Sequence changes in a nanobody against the Acetobacter CI repressor

The target was the CI repressor from Acetobacter.

Target sequence: MKTVHEIIAEMGGTRKAARLLSLPPSTVQSWKAKGRIPAERVLEIEAASGIDRACLRPDLFGDEQKVNEGIAA

Starting nanobody, numbered sequentially rather than by an antibody scheme: EVQLVESGGGLVQAGGSLRLFCAASGFTIISDYMAWLRQAPGKRREWVALILSSGRTDYADSVKDRFTISRDNAKNTVSLQMNSLKPEDTAIYFCARDDEDGNLLWGQGTQVTVSS

All structures and all effects of sequence changes were predicted by computation, not measured.

The first variant, N103I in CDR3, was a predicted improvement on the starting design. The binder's N103 had hydrogen-bonded to target R36, whereas isoleucine only grazed target G70. The pose shifted and shed some contacts, but binder L104 gained a backbone-to-backbone hydrogen bond with target I71, and binder Y33 a backbone hydrogen bond to target E40. The benefit may have come from this repositioning, even though it brought binder D32 near the like charge of E40. N103I became the current lead.

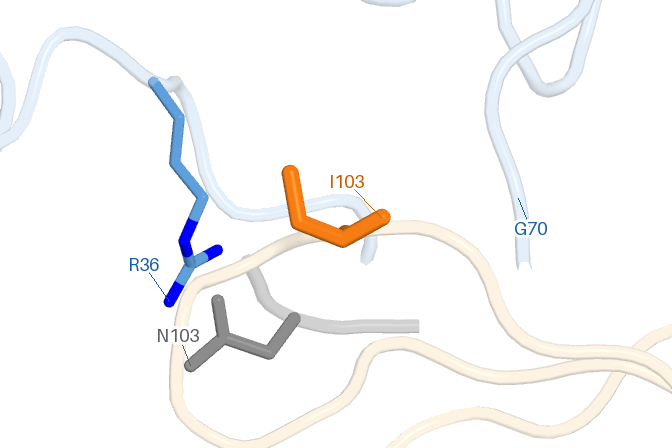
N103I with target R36 and G70, showing the old side chain in gray, the new one in orange and target residues in blue. Throughout, dashed lines are the polar contacts of just the one model drawn; the text goes by what most predictions agree on, which may be fewer bonds.

The L105W variant showed greatly reduced predicted binding. This CDR3 position rested against target I71 as either leucine or tryptophan. Elsewhere, a few contacts formed, but binder Y33 lost its hydrogen bond to target E40 and binder L104 left target D59. The bulky ring may have been accommodated at the expense of other parts of the interface.

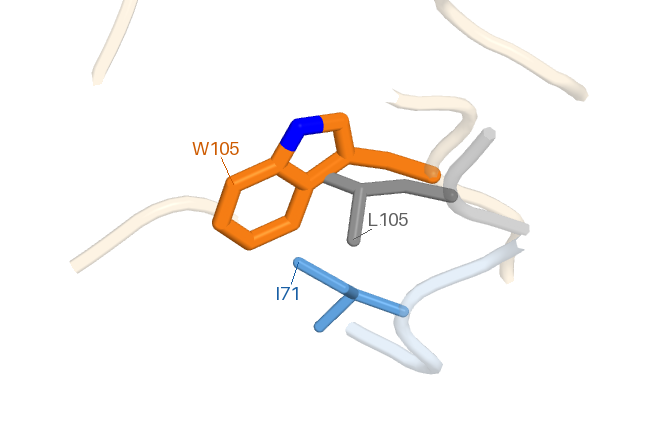
L105W with target I71.

S53D, in CDR2, was flagged as probably binding far more loosely than the current lead. The binder's serine had hydrogen-bonded to target E40 through both backbone and side chain. With aspartate, the complex could not be modelled reliably. A likely reason is that a hydrogen-bond donor had been replaced by a negative charge right beside another carboxylate.

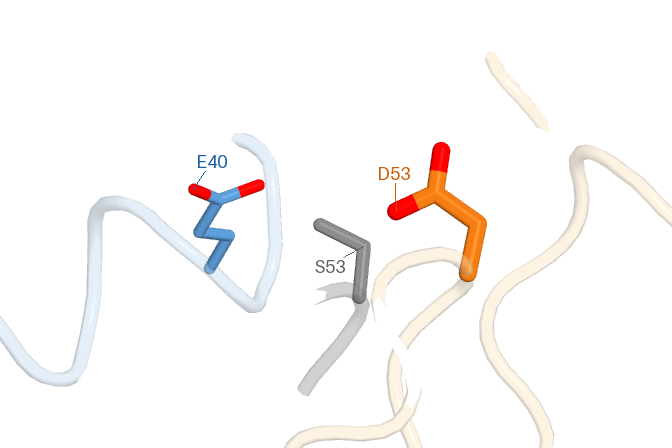
S53D with target E40.

Next door, L52P was a predicted regression from the current lead. Leucine had lain against target E40, which proline hardly reached. The pose moved, and the losses included the hydrogen bond from binder Y33 to E40 and the contact of binder R56 with target L43. Proline's short reach and constrained backbone probably gave CDR2 a poorer fit.

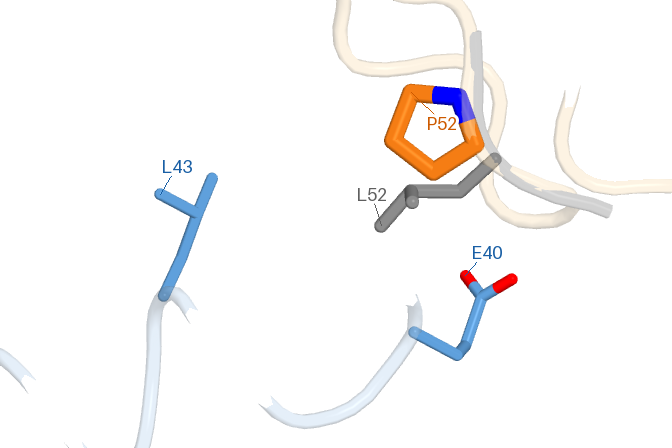
L52P with target E40 and L43.

The G102E variant showed much weaker modelled binding. Glycine at this CDR3 position had only brushed target R36 and R57. Glutamate made a backbone hydrogen bond to R36 but no salt bridge with either arginine, and the bonds from binder Y33 to target E40 and binder L104 to target I71 disappeared. The added charge apparently found no partner to offset those losses.

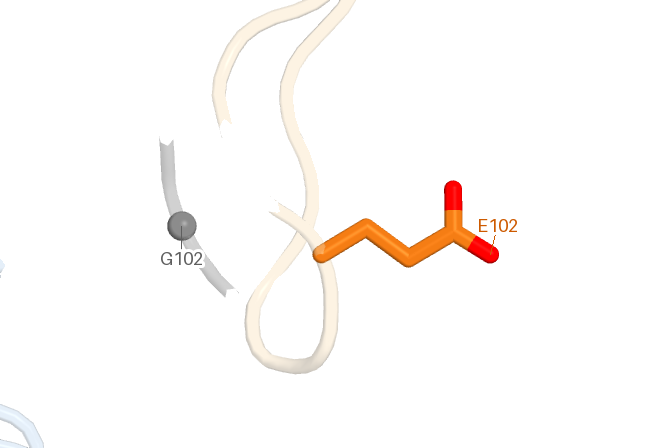
G102E, with the previous binder overlaid on the new pose.

S54P was flagged as likely to bind far more weakly than the current lead. The binder's S54, in CDR2, had made only marginal contact with target E40, yet the proline variant yielded no dependable pose. Lost side-chain contacts hardly explain that. Proline removes a backbone NH and restricts loop geometry, so it may have disturbed the neighbouring S53.

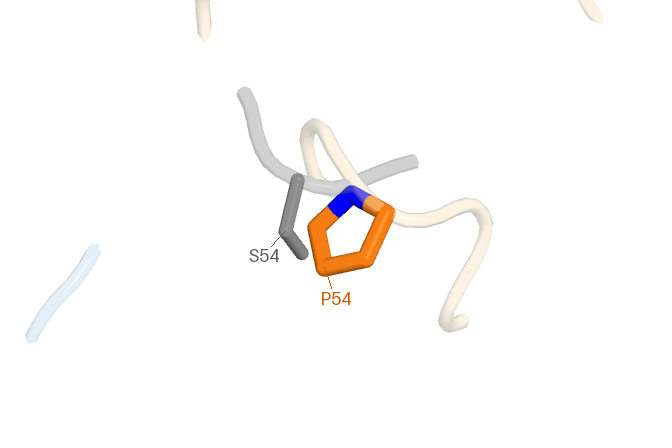
Close-up of S54P in the binder.

L52N was a large computed step backward. The binder's leucine had provided a nonpolar surface against target E40, and with asparagine the nanobody could not be placed with confidence. Together with L52P, this suggested that the position benefits from a sizeable hydrophobic side chain. Even a charged residue such as glutamate has methylene groups that leucine can lean on.

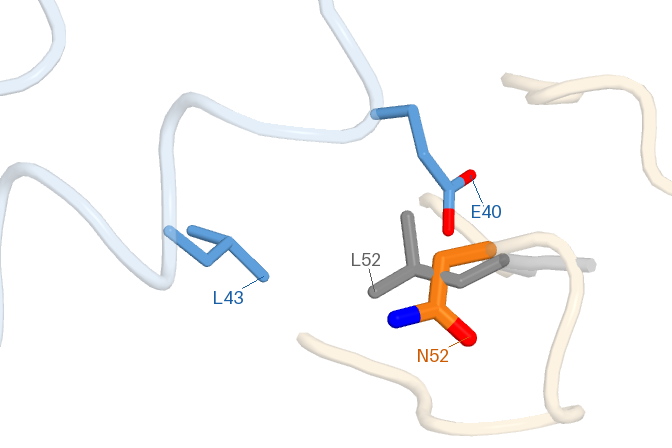
L52N with target E40 and L43.

The Y33R variant, in CDR1, showed sharply reduced predicted binding. Tyrosine had nestled against target A39 and L60 while its backbone bonded to target E40. Arginine gave no trustworthy structure to inspect. Although a positive charge near E40 might look attractive, a flexible, charged side chain was probably a poor substitute for a ring against those nonpolar residues.

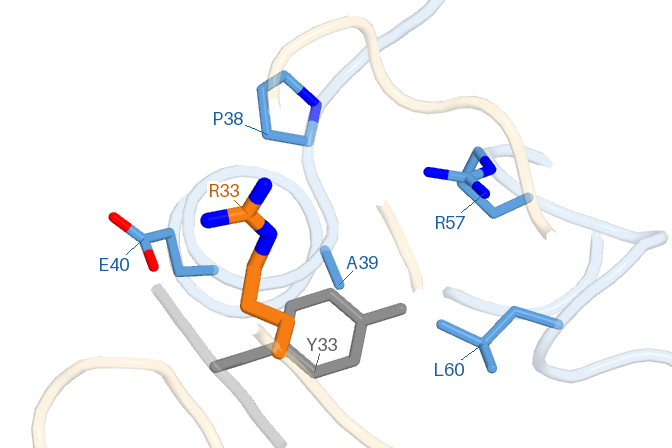
Y33R with target P38, A39, E40, R57 and L60.

D98Q, in CDR3, was expected to bind much more loosely than the current lead. The binder's aspartate had formed a salt bridge with target R57, and no reliable pose emerged with glutamine. Glutamine can still hydrogen-bond, but it is neutral and longer, so the charge, the short reach or both appeared to matter. The current lead still carried N103I alone.

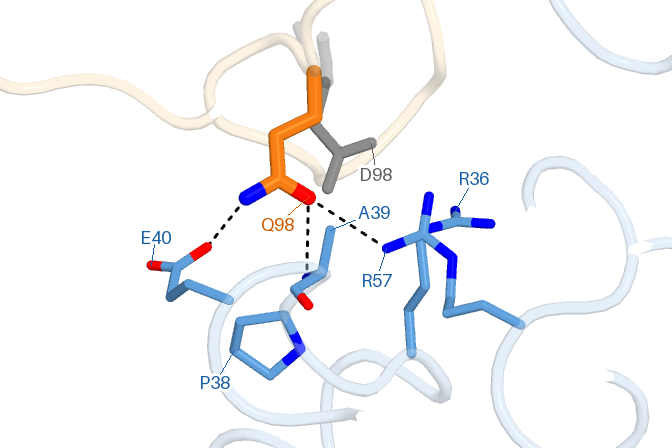
D98Q with target R36, P38, A39, E40 and R57.

G102K was a large predicted regression. Where glycine had scarcely met the target, lysine made a backbone hydrogen bond to target R36. The pose shifted, and binder Y33 and L104 again lost their hydrogen bonds to target E40 and I71. Since opposite charges fared similarly, repulsion from the target's arginines could not be the whole explanation. Long, charged side chains seemed ill suited to this spot.

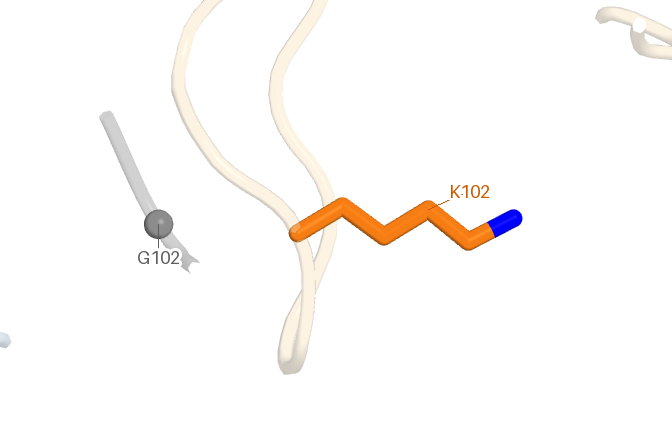
G102K, with the previous binder overlaid on the new pose.

The G102Y variant showed improved predicted binding. In place of glycine's glancing contacts, tyrosine settled against target W31, K34, R36, I37 and P38, and its backbone hydrogen-bonded to target R57. Binder D101 also gained a salt bridge with target K34, and binder R44 a contact with target E64. An aromatic ring can cover tryptophan, proline and the aliphatic stems of basic residues, which may explain why it helped where charged chains had not. The current lead became G102Y/N103I.

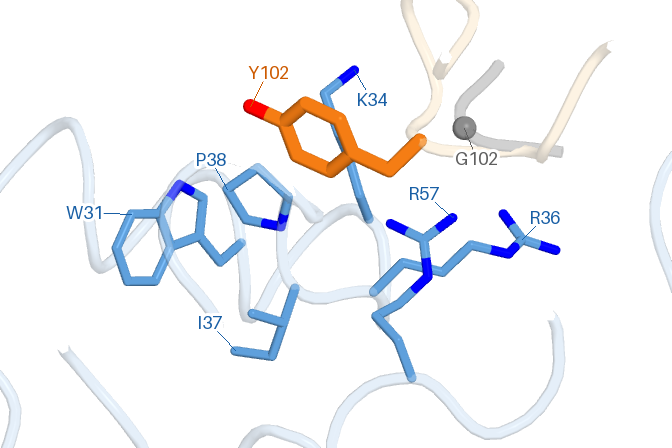
G102Y with target W31, K34, R36, I37, P38 and R57.

E100D, in CDR3, was flagged as probably indistinguishable from the current lead. Both residues hydrogen-bonded to target K34 through the backbone, an interaction that need not depend on side-chain length. Binder R44 lost its contact with target E64 at no evident cost. The change was not carried forward.

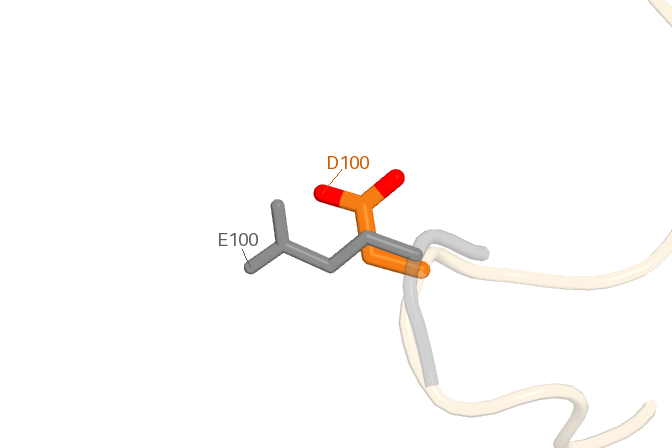
Close-up of E100D in the binder.

D32S, in CDR1, was a computed setback relative to the current lead. The binder's aspartate had sat near the negative charge of target E40, while serine made only faint contact with that residue. Removing a like-charge pairing would ordinarily be expected to help, so the contacts did not explain the result. The binder kept D32.

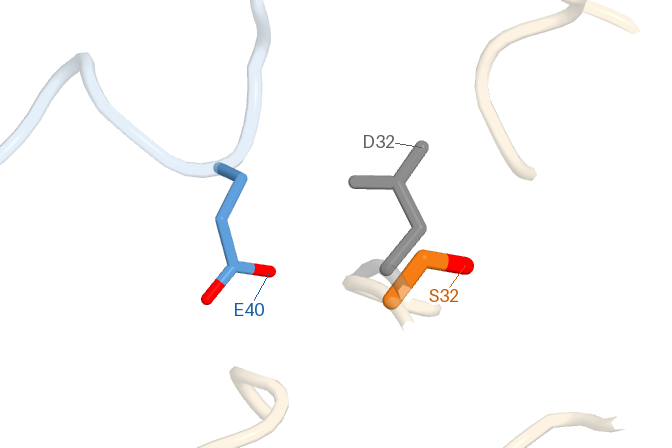
D32S with target E40.

The Y33F variant showed stronger modelled binding than the current lead. Phenylalanine preserved tyrosine's contacts with target A39, E40 and L60, along with the backbone hydrogen bond to E40. Elsewhere, binder D32 was no longer close to E40, and binder W106 lost a backbone hydrogen bond with target I71. The hydroxyl appeared dispensable, and removing it may have lowered the cost of burying the ring. The current lead became Y33F/G102Y/N103I.

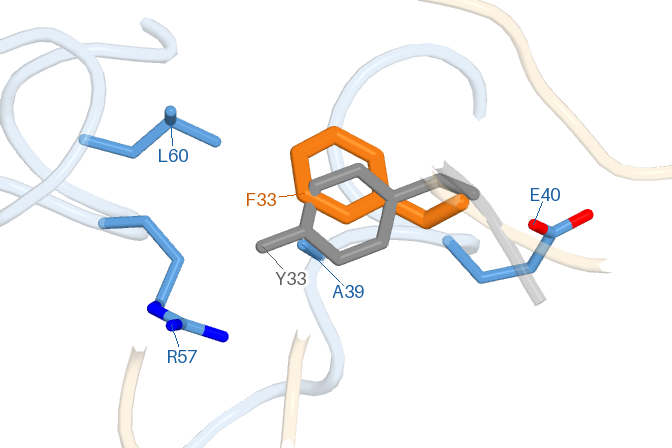
Y33F with target A39, E40, R57 and L60.

F33W was predicted to bind more loosely than this new lead. Tryptophan still touched target A39, E40 and L60, but the backbone hydrogen bond to E40 was gone, as was the contact between the binder's framework residue W47 and target L60. Aromatic character alone seemed insufficient, and the site probably fitted a single ring better than a fused pair.

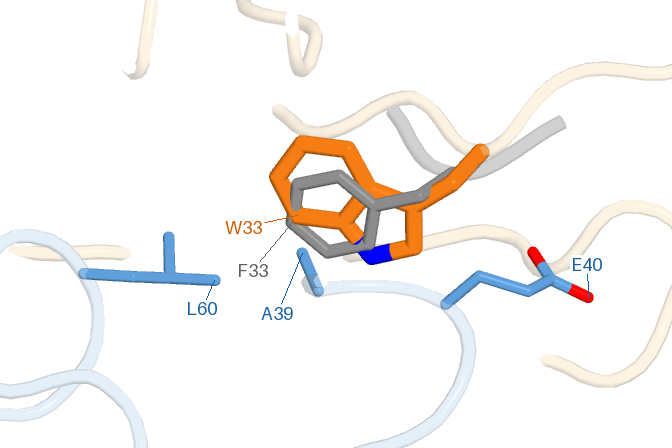
F33W with target A39, E40 and L60.

L105V brought essentially no predicted change from the current lead and was not kept. Valine lay against target I71 just as the binder's leucine had. Read alongside L105W, this suggested that a modest aliphatic side chain was enough here, and that shrinking it was easier to tolerate than enlarging it.

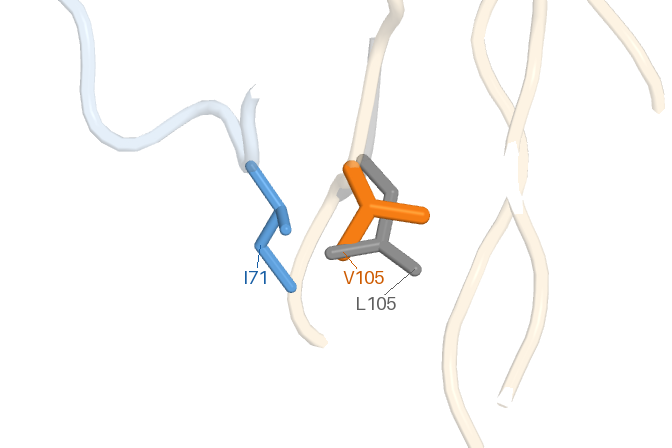
L105V with target I71.

The D58N variant, in CDR2, showed about the same computed binding as the current lead. A salt bridge with target R53 became a hydrogen bond, and the asparagine picked up a contact with target L43 while binder R56 lost its own. These exchanges may have balanced out, suggesting that a neutral polar partner for R53 could serve. The current lead retained D58.

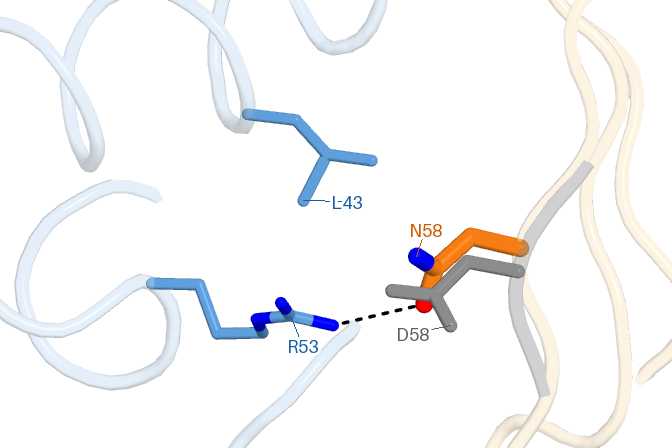
D58N with target L43 and R53.

The reversion Y102G was flagged as probably looser in predicted binding than the current lead. Glycine kept the backbone hydrogen bond to target R57 but gave up the ring's contacts with target W31, K34, R36, I37 and P38. The pose shifted, binder F33 and E100 lost their hydrogen bonds to target E40 and K34, and binder W47 left target L60. This supported a role for the tyrosine side chain in seating the nanobody, and Y102 stayed.

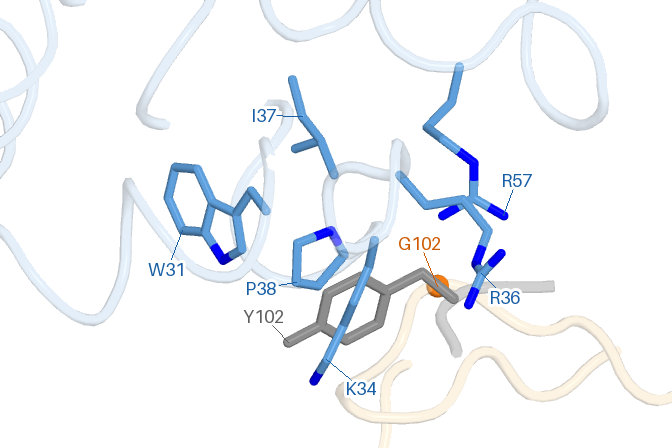
Y102G with target W31, K34, R36, I37, P38 and R57.

The best design overall was Y33F/G102Y/N103I. It was predicted to bind far better than the starting nanobody, and its interface was modelled with confidence.

Final sequence: EVQLVESGGGLVQAGGSLRLFCAASGFTIISDFMAWLRQAPGKRREWVALILSSGRTDYADSVKDRFTISRDNAKNTVSLQMNSLKPEDTAIYFCARDDEDYILLWGQGTQVTVSS

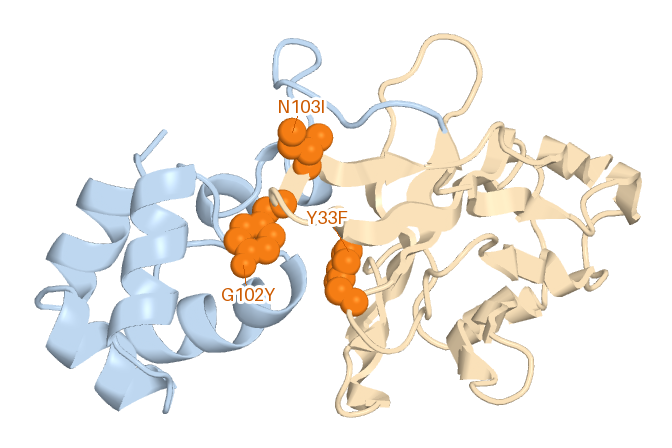
The whole final complex, with the target in pale blue, the binder in pale orange and the side chains changed by Y33F/G102Y/N103I as orange spheres.

Against this target, the predictions favored a binder with well-fitted aromatic rings at positions 33 and 102. Phenylalanine did best at 33, against target A39, E40 and L60, and tyrosine did best at 102, across target W31, K34, R36, I37 and P38. Isoleucine was preferred to asparagine at binder position 103 and ended up against target R36. Beyond it, binder L104 and W106 paired backbone to backbone with target I71 and A73.

The predictions also favored keeping the binder's hydrophobic L52 and hydrogen-bonding S53 against target E40, its acidic D98 opposite target R57, and, for unclear reasons, D32. Binder W47 and L50 covered target F61, though neither was varied. There was latitude for aspartate or asparagine at binder position 58, either acidic residue at 100, and leucine or valine at 105. The binder changes that the predictions argued against were a charged side chain or a return to glycine at 102, arginine at 33, tryptophan at 33 or 105, proline at 52 or 54, asparagine at 52, aspartate at 53 and glutamine at 98.